Fitting a minibinder to the loops of an N-acetyltransferase domain

The surface this binder covers is mostly loop, with prolines and phenylalanines set among acidic side chains. It belongs to the target, an N-acetyltransferase domain-containing protein from Pseudomonadota, and the 64-residue minibinder lays two helices against it. Every structure and outcome here is computed, and nothing has been measured.

Target sequence: MASVEIREETPLQDDVRALIAELNAFLEPLCPPEFRFCMTAEEMAEPNTTVFVARRNGVAIGCGALLRHDAELAEVKRMYVRATEQGRGVGGAILERIVARAEEEGIAILKLETGDQQPAACKIYERAGFRLCPAFADYPESPYSVFYEKPLARSVAA

Starting binder: SGERLRRLSRIFERELGEMIAWISKEVEKAGGDLEKILELAERFETFLELQKVRFERVIEREKR

The predicted pose of the binder on its target:
């Protein structure tokens, strides 16, 4: 069983930038440019965003980000797992870390936008308790977008 | 605060630049095909309308 570690990392590394470029290339034929809502690595590095990177033996194999809109709403962005690593629970593990971090911070609801032609991604979100919702924040409605939300349990903290 | 609006403005500037570059490349590939060029113009119009909606949503939120 190969070891996979998921840690908070800067996206401003060559290997993470390569993952982002792979995700962009994957999305290119699925969504016309005018309907894309992608973050760059530089935008992902801003203080409102925490990036999680999954690594197998030091090699970056997937990522995802938590973008905070305000104290109550945050968004899952830039979820990607390399094709050779898909179907092995890596995407779900990254999502679990994002959900856990949002719960730690007392965020009330987590939302995301994904492509309507990505059934595998939708299943991951649905299994994690996300449900369909209307467009949120500054997102326009789009025939190429599906929106999900997950109300979060308040952390019993401190 | 104006931070959401300033952030959206930076994102819009980047996305506009990318869309213009993409449109210019597609016009070159069209090779004078006027029907394709019209299609590209309509897609640019759609891009601008979507950006307008995004700004409207942020501006309305900031008024609260």

Each step mutates the baseline, the best design so far, and is compared with it. Mutations are always in the binder.

Step 1. Problem: Arg14, on the first helix, hydrogen-bonds to the backbone of target Cys38, rests on Thr40 and forms a salt bridge with Glu43. Leu50, on the second, lies against target Phe35 and Pro140. Leu8 grazes target Asp138, and Lys63 has no regular partner. What do Leu8Phe, Arg14Lys, Leu50Tyr and Lys63Ala do together? Solution: The set is predicted to be very harmful and is dropped. The binder can no longer be placed with confidence. Lysine's shorter reach may matter, but no single mutation can be blamed.

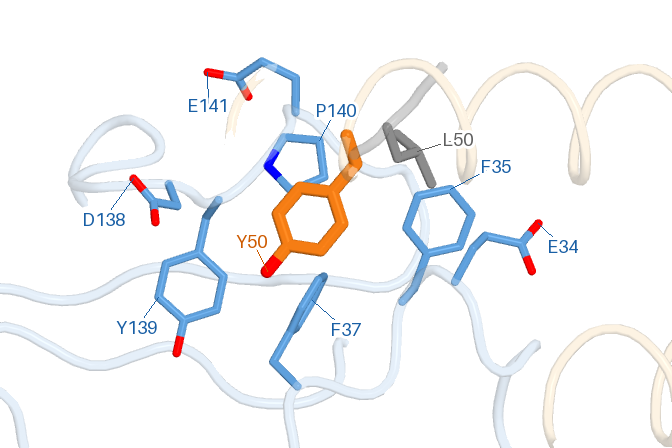
Leu50Tyr near target Phe35, Phe37 and Pro140, with the old side chain in gray, the new one in orange and target residues in blue. Here and below, any dashes link polar atoms that lie close in one sampled model; a bond that most other predictions lack is treated as absent in the text.

Step 2. Problem: Arg54 lies against target Phe37, Asp138 and Pro140 and pairs its charge with Asp138, as Arg14 does with target Glu43. How do Arg14Ile and Arg54Phe fare? Solution: The variant is far inferior by the score and is discarded. It yields no reliable complex, possibly because hydrophobic side chains cannot replace either salt bridge.

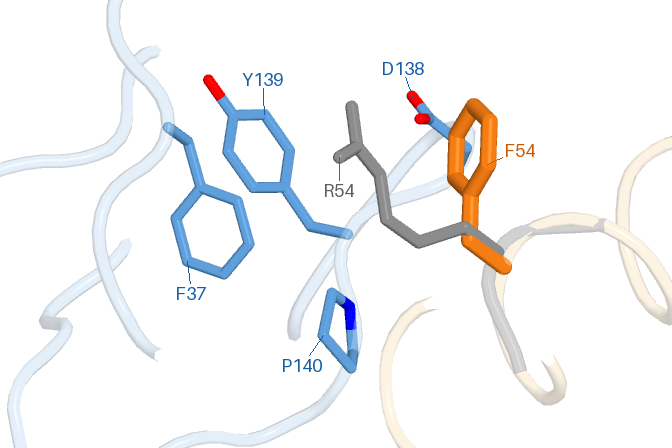
Arg54Phe, laid onto the earlier design's pose, beside target Phe37, Asp138 and Pro140.

Step 3. Problem: Glu15 only brushes target Arg36 and Cys38. What comes of reversing its charge with Glu15Arg? Solution: The mutation is predicted to be helpful and enters the baseline. Arg15 donates a hydrogen bond to the backbone of target Pro33. The longer side chain probably adds an anchor on this loop, and its positive charge may suit the generally acidic site.

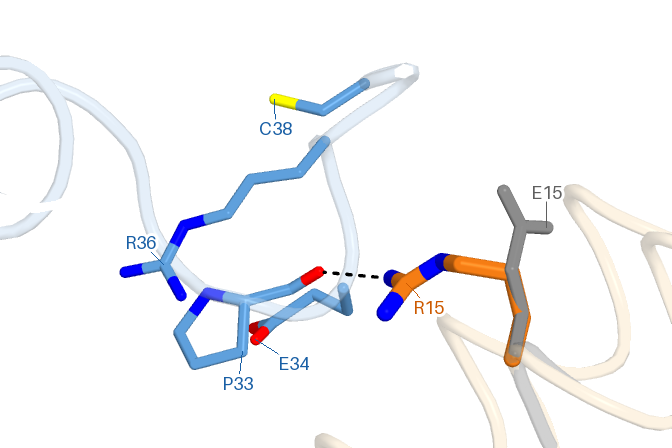
Glu15Arg with target Pro33, Glu34, Arg36 and Cys38.

Step 4. Problem: Phe47, on the second helix, leans on target Glu34. What is the effect of Phe47Ser? Solution: It is predicted to be severely harmful, so Phe47 stays. The binder's position becomes uncertain. A small polar serine presumably leaves a gap where the ring meets the target loop.

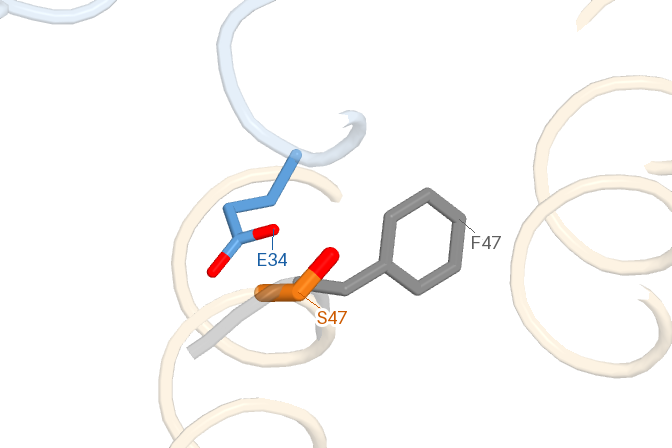
Phe47Ser next to target Glu34.

Step 5. Problem: Leu50 touches target Phe35 and Pro140. What does Leu50Phe change? Solution: It is predicted to be harmless but brings no clear gain, and the baseline is unchanged. The ring keeps leucine's partners and also reaches target Phe37 and Ser142. There appears to be room for it, though the contacts do not explain why the wider coverage earns nothing.

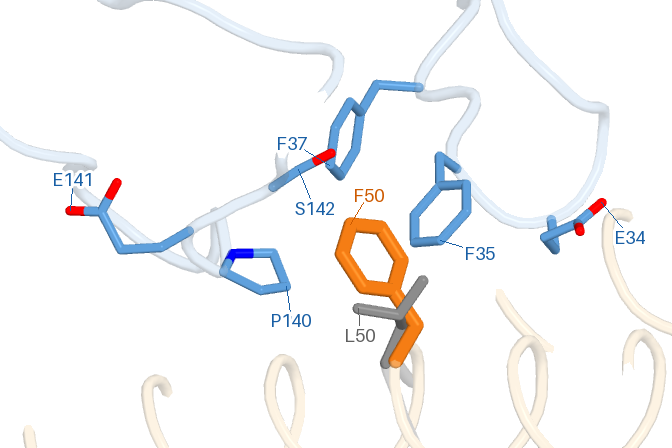
Leu50Phe among target Phe35, Phe37, Pro140 and Ser142.

Step 6. Problem: Lys25, on the first helix, makes no lasting contact with the target. Does Lys25Glu matter? Solution: The variant is about level by the score and is not adopted. Glu25 also stays clear of the target, which probably explains the tolerance. Elsewhere, binder Val58 meets target Asp138, while binder Arg57 loses its hydrogen bond to the backbone of target Ala137.

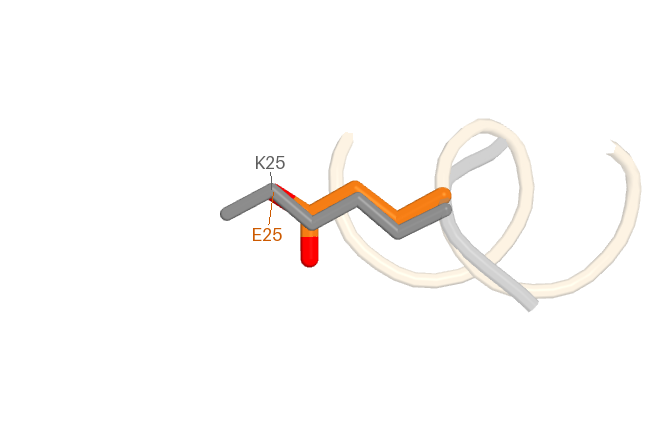
Lys25Glu, with no target residue near enough to draw.

Step 7. Problem: Ile11 skims target Glu43, and Trp22 sits against target Pro33. What happens with Ile11Val and Trp22Phe? Solution: The pair is predicted to be harmless, without displacing the baseline. Both smaller residues keep the same partners, although binder Arg57 again lets go of the backbone of target Ala137. A single aromatic ring seems enough to cover the proline.

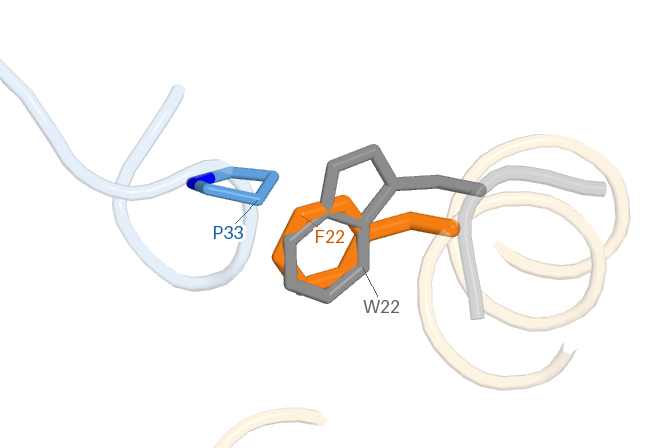
Trp22Phe beside target Pro33.

Step 8. Problem: Arg14 engages target Cys38, Thr40 and Glu43. How does Arg14Glu compare? Solution: By the score it is far inferior, and arginine remains. No trustworthy binding arrangement emerges. Glutamate cannot donate the hydrogen bond to the Cys38 backbone, and it would probably repel Glu43.

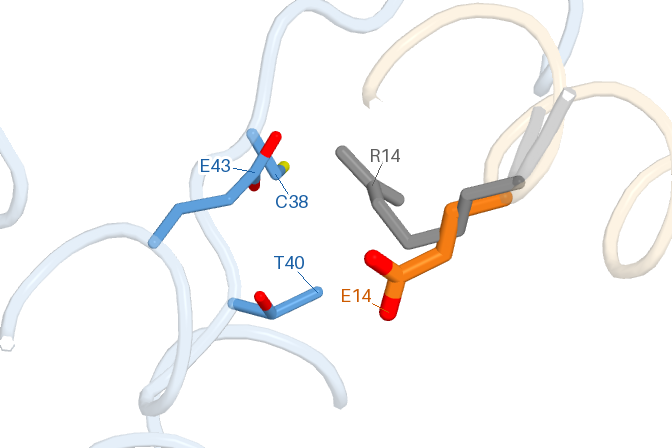
Arg14Glu with target Cys38, Thr40 and Glu43.

Step 9. Problem: The ring of Phe47 lies against target Glu34. What does Phe47Met, with its flexible hydrophobic chain, do there? Solution: The mutation is predicted to be very harmful and is rejected. As with serine, the modelled complex is unreliable. Hydrophobicity alone seems insufficient, which suggests that the ring's flat, rigid bulk matters.

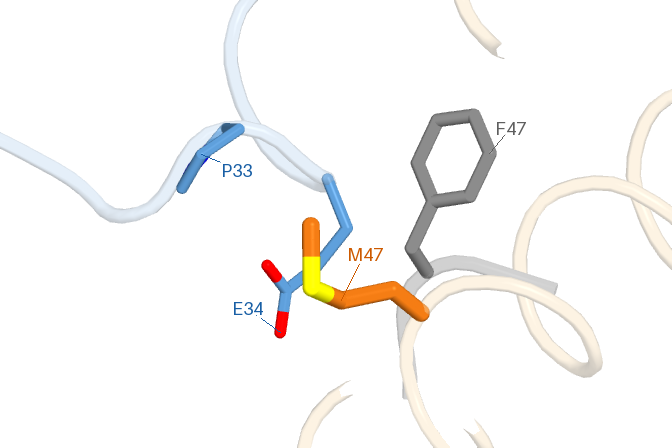
Phe47Met near target Pro33 and Glu34.

Step 10. Problem: In the baseline, Met19 on the first helix covers target Pro33 and Glu34. What follows from Met19Lys? Solution: The result is far inferior by the score, so methionine is kept. The binder has no convincing placement. Although lysine might pair with Glu34, the cost of putting a charge into a closely packed spot may outweigh that attraction.

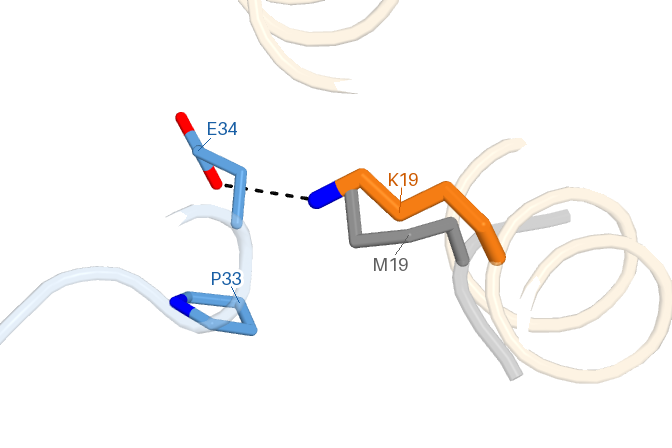
Met19Lys facing target Pro33 and Glu34.

Step 11. Problem: Arg14 spans the target from the Cys38 backbone to Thr40 and Glu43. What if Arg14Ala trims it to a methyl group? Solution: This is predicted to be strongly harmful, and the baseline stands. The binder again lacks a dependable position. Alanine brings no repelling charge, so losing arginine's own interactions appears to be damaging enough.

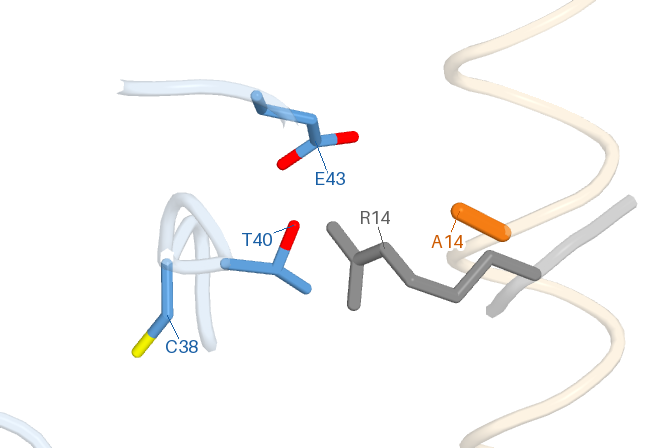
Arg14Ala opposite target Cys38, Thr40 and Glu43.

Step 12. Problem: Binder Arg43, on the second helix, lies along target Glu34 and forms a salt bridge with it, while Leu50 meets target Phe35 and Pro140. How do Arg43Tyr and Leu50Lys fare together? Solution: They are far inferior by the score, and neither is kept. No credible complex is predicted. The cause could be the lost salt bridge, a charge placed on a hydrophobic patch, or both.

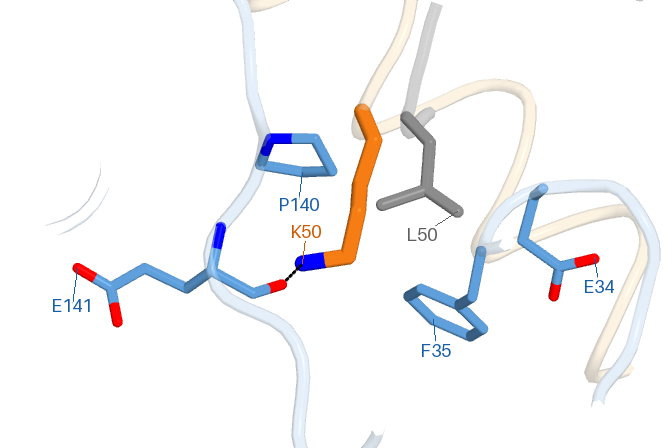
Leu50Lys with target Glu34, Phe35, Pro140 and Glu141.

Step 13. Problem: Besides its polar bonds to target Cys38 and Glu43, Arg14 presses on target Thr40. What does Arg14Leu do? Solution: Leucine is predicted to be very harmful here and is set aside. The binding arrangement is left unresolved. Taken with glutamate and alanine, this suggests that the site needs arginine's charge and hydrogen bonding, which nonpolar bulk cannot supply.

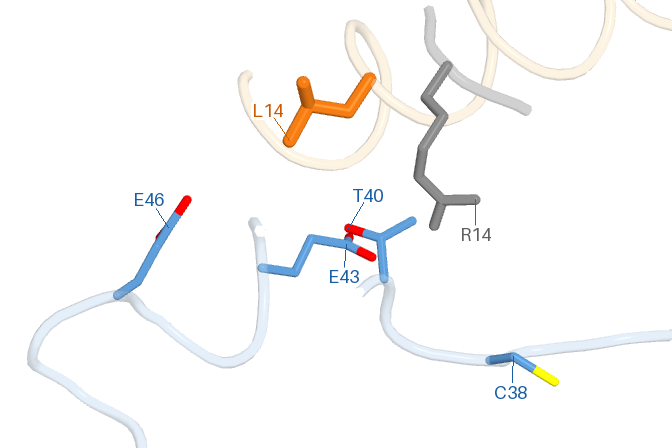
Arg14Leu near target Cys38, Thr40, Glu43 and Glu46.

Step 14. Problem: Met19 rests on target Pro33 and Glu34. How does Met19Leu, similar in size but branched, compare? Solution: It is far inferior by the score and is not carried forward. Leu19 makes no consistent contact with the target. Binder Arg15 gains a hydrogen bond to the backbone of target Arg36 and binder Thr46 meets target Glu34, while binder Arg57 loses its bond to target Ala137. Leucine probably lacks the reach to cover the loop, and the new contacts apparently do not compensate.

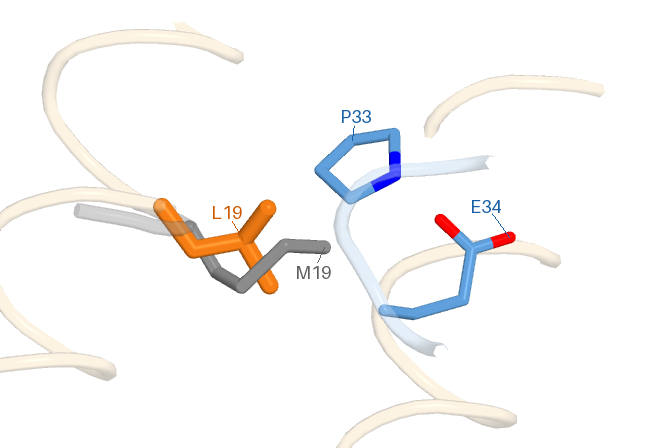
Met19Leu with target Pro33 and Glu34.

Step 15. Problem: Leu50 contacts target Phe35 and Pro140, and Arg61, near the end of the second helix, forms a salt bridge with target Asp70. What do Leu50Phe and Arg61Leu do together? Solution: The variant is superior by the score and becomes the baseline. Phe50 spreads over target Phe35, Phe37, Pro140 and Ser142. Leu61 gives up the salt bridge and settles on target Ala137, and binder Arg57 adds a hydrogen bond to the backbone of target Ala135. Since Leu50Phe alone is neutral in step 5, Arg61Leu appears to make the difference, perhaps by seating the helix against this loop. It may still need Phe50 to do so.

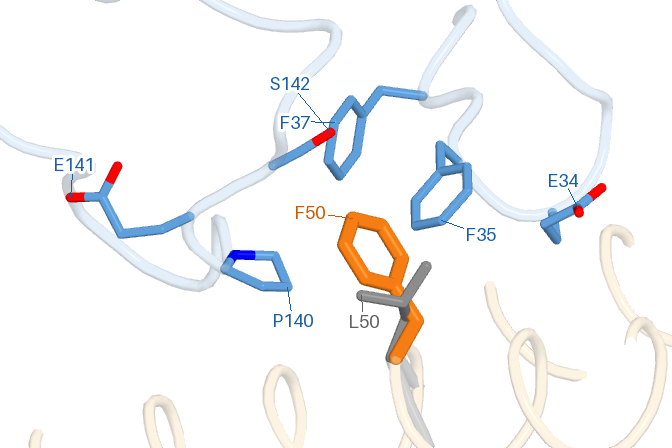
Leu50Phe beside target Phe35, Phe37, Pro140 and Ser142.

Step 16. Problem: Ile11 lightly touches target Glu43, Met19 covers target Pro33 and Glu34, Trp22 shares that proline, and Lys25 has no stable partner. What comes of combining Ile11Val, Met19Tyr, Trp22Phe and Lys25Glu? Solution: The combination is predicted to be helpful, and all four join the baseline. Tyr19 keeps methionine's packing and adds a hydrogen bond to target Glu34, which binder Thr46 now also touches. Contacts at the other mutated positions are unchanged. Those mutations are neutral on an earlier baseline in steps 6 and 7, so tyrosine is a plausible source of the gain, but it is not tested alone.

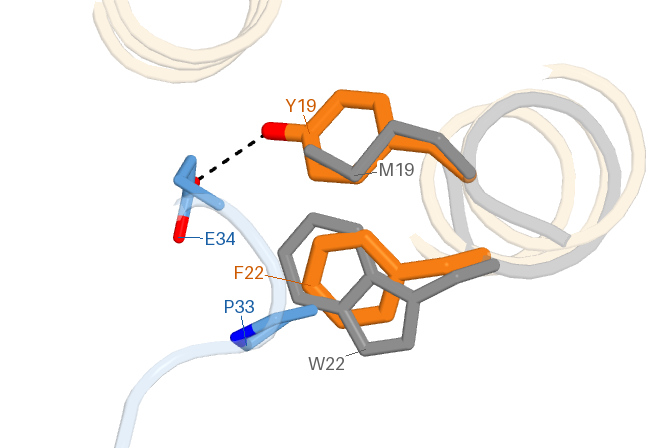
Met19Tyr and Trp22Phe with target Pro33 and Glu34.

Step 17. Problem: Tyr19 lies over target Pro33 and Glu34 and hydrogen-bonds to the latter. What is the effect of Tyr19Gly? Solution: It is predicted to be severely harmful, and tyrosine stays. Confidence in the binder's placement is lost. Glycine has no side chain to cover the loop, and its flexibility may also weaken the helix.

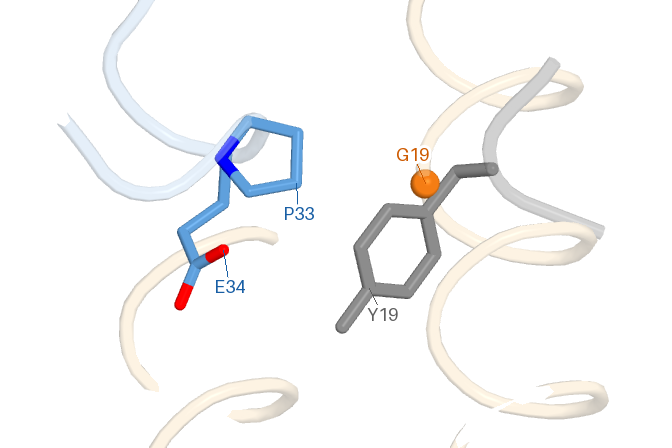
Tyr19Gly next to target Pro33 and Glu34.

Step 18. Problem: Arg7 now only grazes target Glu46 and Asn48. Phe47 rests on target Glu34 and Val53 on target Pro140, while Arg54 lies against target Phe37, Asp138 and Pro140, with a salt bridge to Asp138. How do Arg7Phe, Phe47Leu, Val53Ile and Arg54Gly fare? Solution: The variant is far inferior by the score, and the baseline holds. No well-defined complex is predicted. Steps 4 and 9 cast suspicion on losing the Phe47 ring, and removing Arg54 may add to the damage, but the effects cannot be separated.

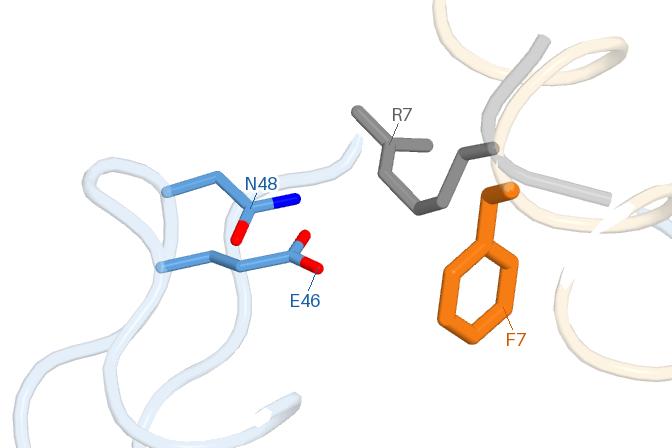
Arg7Phe, laid onto the earlier design's pose, near target Glu46 and Asn48.

The best design is the one from step 16. It carries Ile11Val, Glu15Arg, Met19Tyr, Trp22Phe, Lys25Glu, Leu50Phe and Arg61Leu. It is far superior to the start by the score, and its interface is predicted with confidence.

Final binder: SGERLRRLSRVFERRLGEYIAFISEEVEKAGGDLEKILELAERFETFLEFQKVRFERVIELEKR

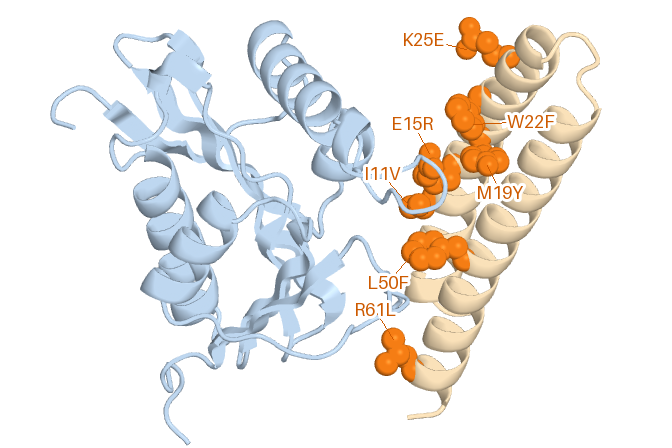
The whole final complex, with the target in pale blue, the binder in pale orange and side chains that differ from the start as orange spheres.

On the binder's first helix, the predictions favor arginine at position 14, to engage target Glu43 and the backbone of Phe37 and Cys38, and at position 15, to reach the backbone of target Pro33. Around target Pro33 and Glu34 they favor aromatic cover: phenylalanine at binder position 47, tryptophan or phenylalanine at 22, and a long, uncharged side chain at 19, where the best design has a hydrogen-bonding tyrosine.

Farther along the second helix, leucine or phenylalanine at position 50 suits the patch around target Phe35 and Pro140, and the favored pairing is Phe50 with Leu61, the latter against target Ala137. Binder Arg4, Arg10, Arg43 and Arg54 keep salt bridges with target Asp70, Glu46, Glu34 and Asp138 respectively, and binder Arg57 holds the target's loop backbone, though none of these is tested alone. Binder positions 11 and 25 tolerate the changes tried.

The predictions argue against acidic, small or nonpolar replacements for Arg14, against lysine, leucine or glycine at position 19, and against giving up the ring of Phe47, even for a hydrophobic methionine.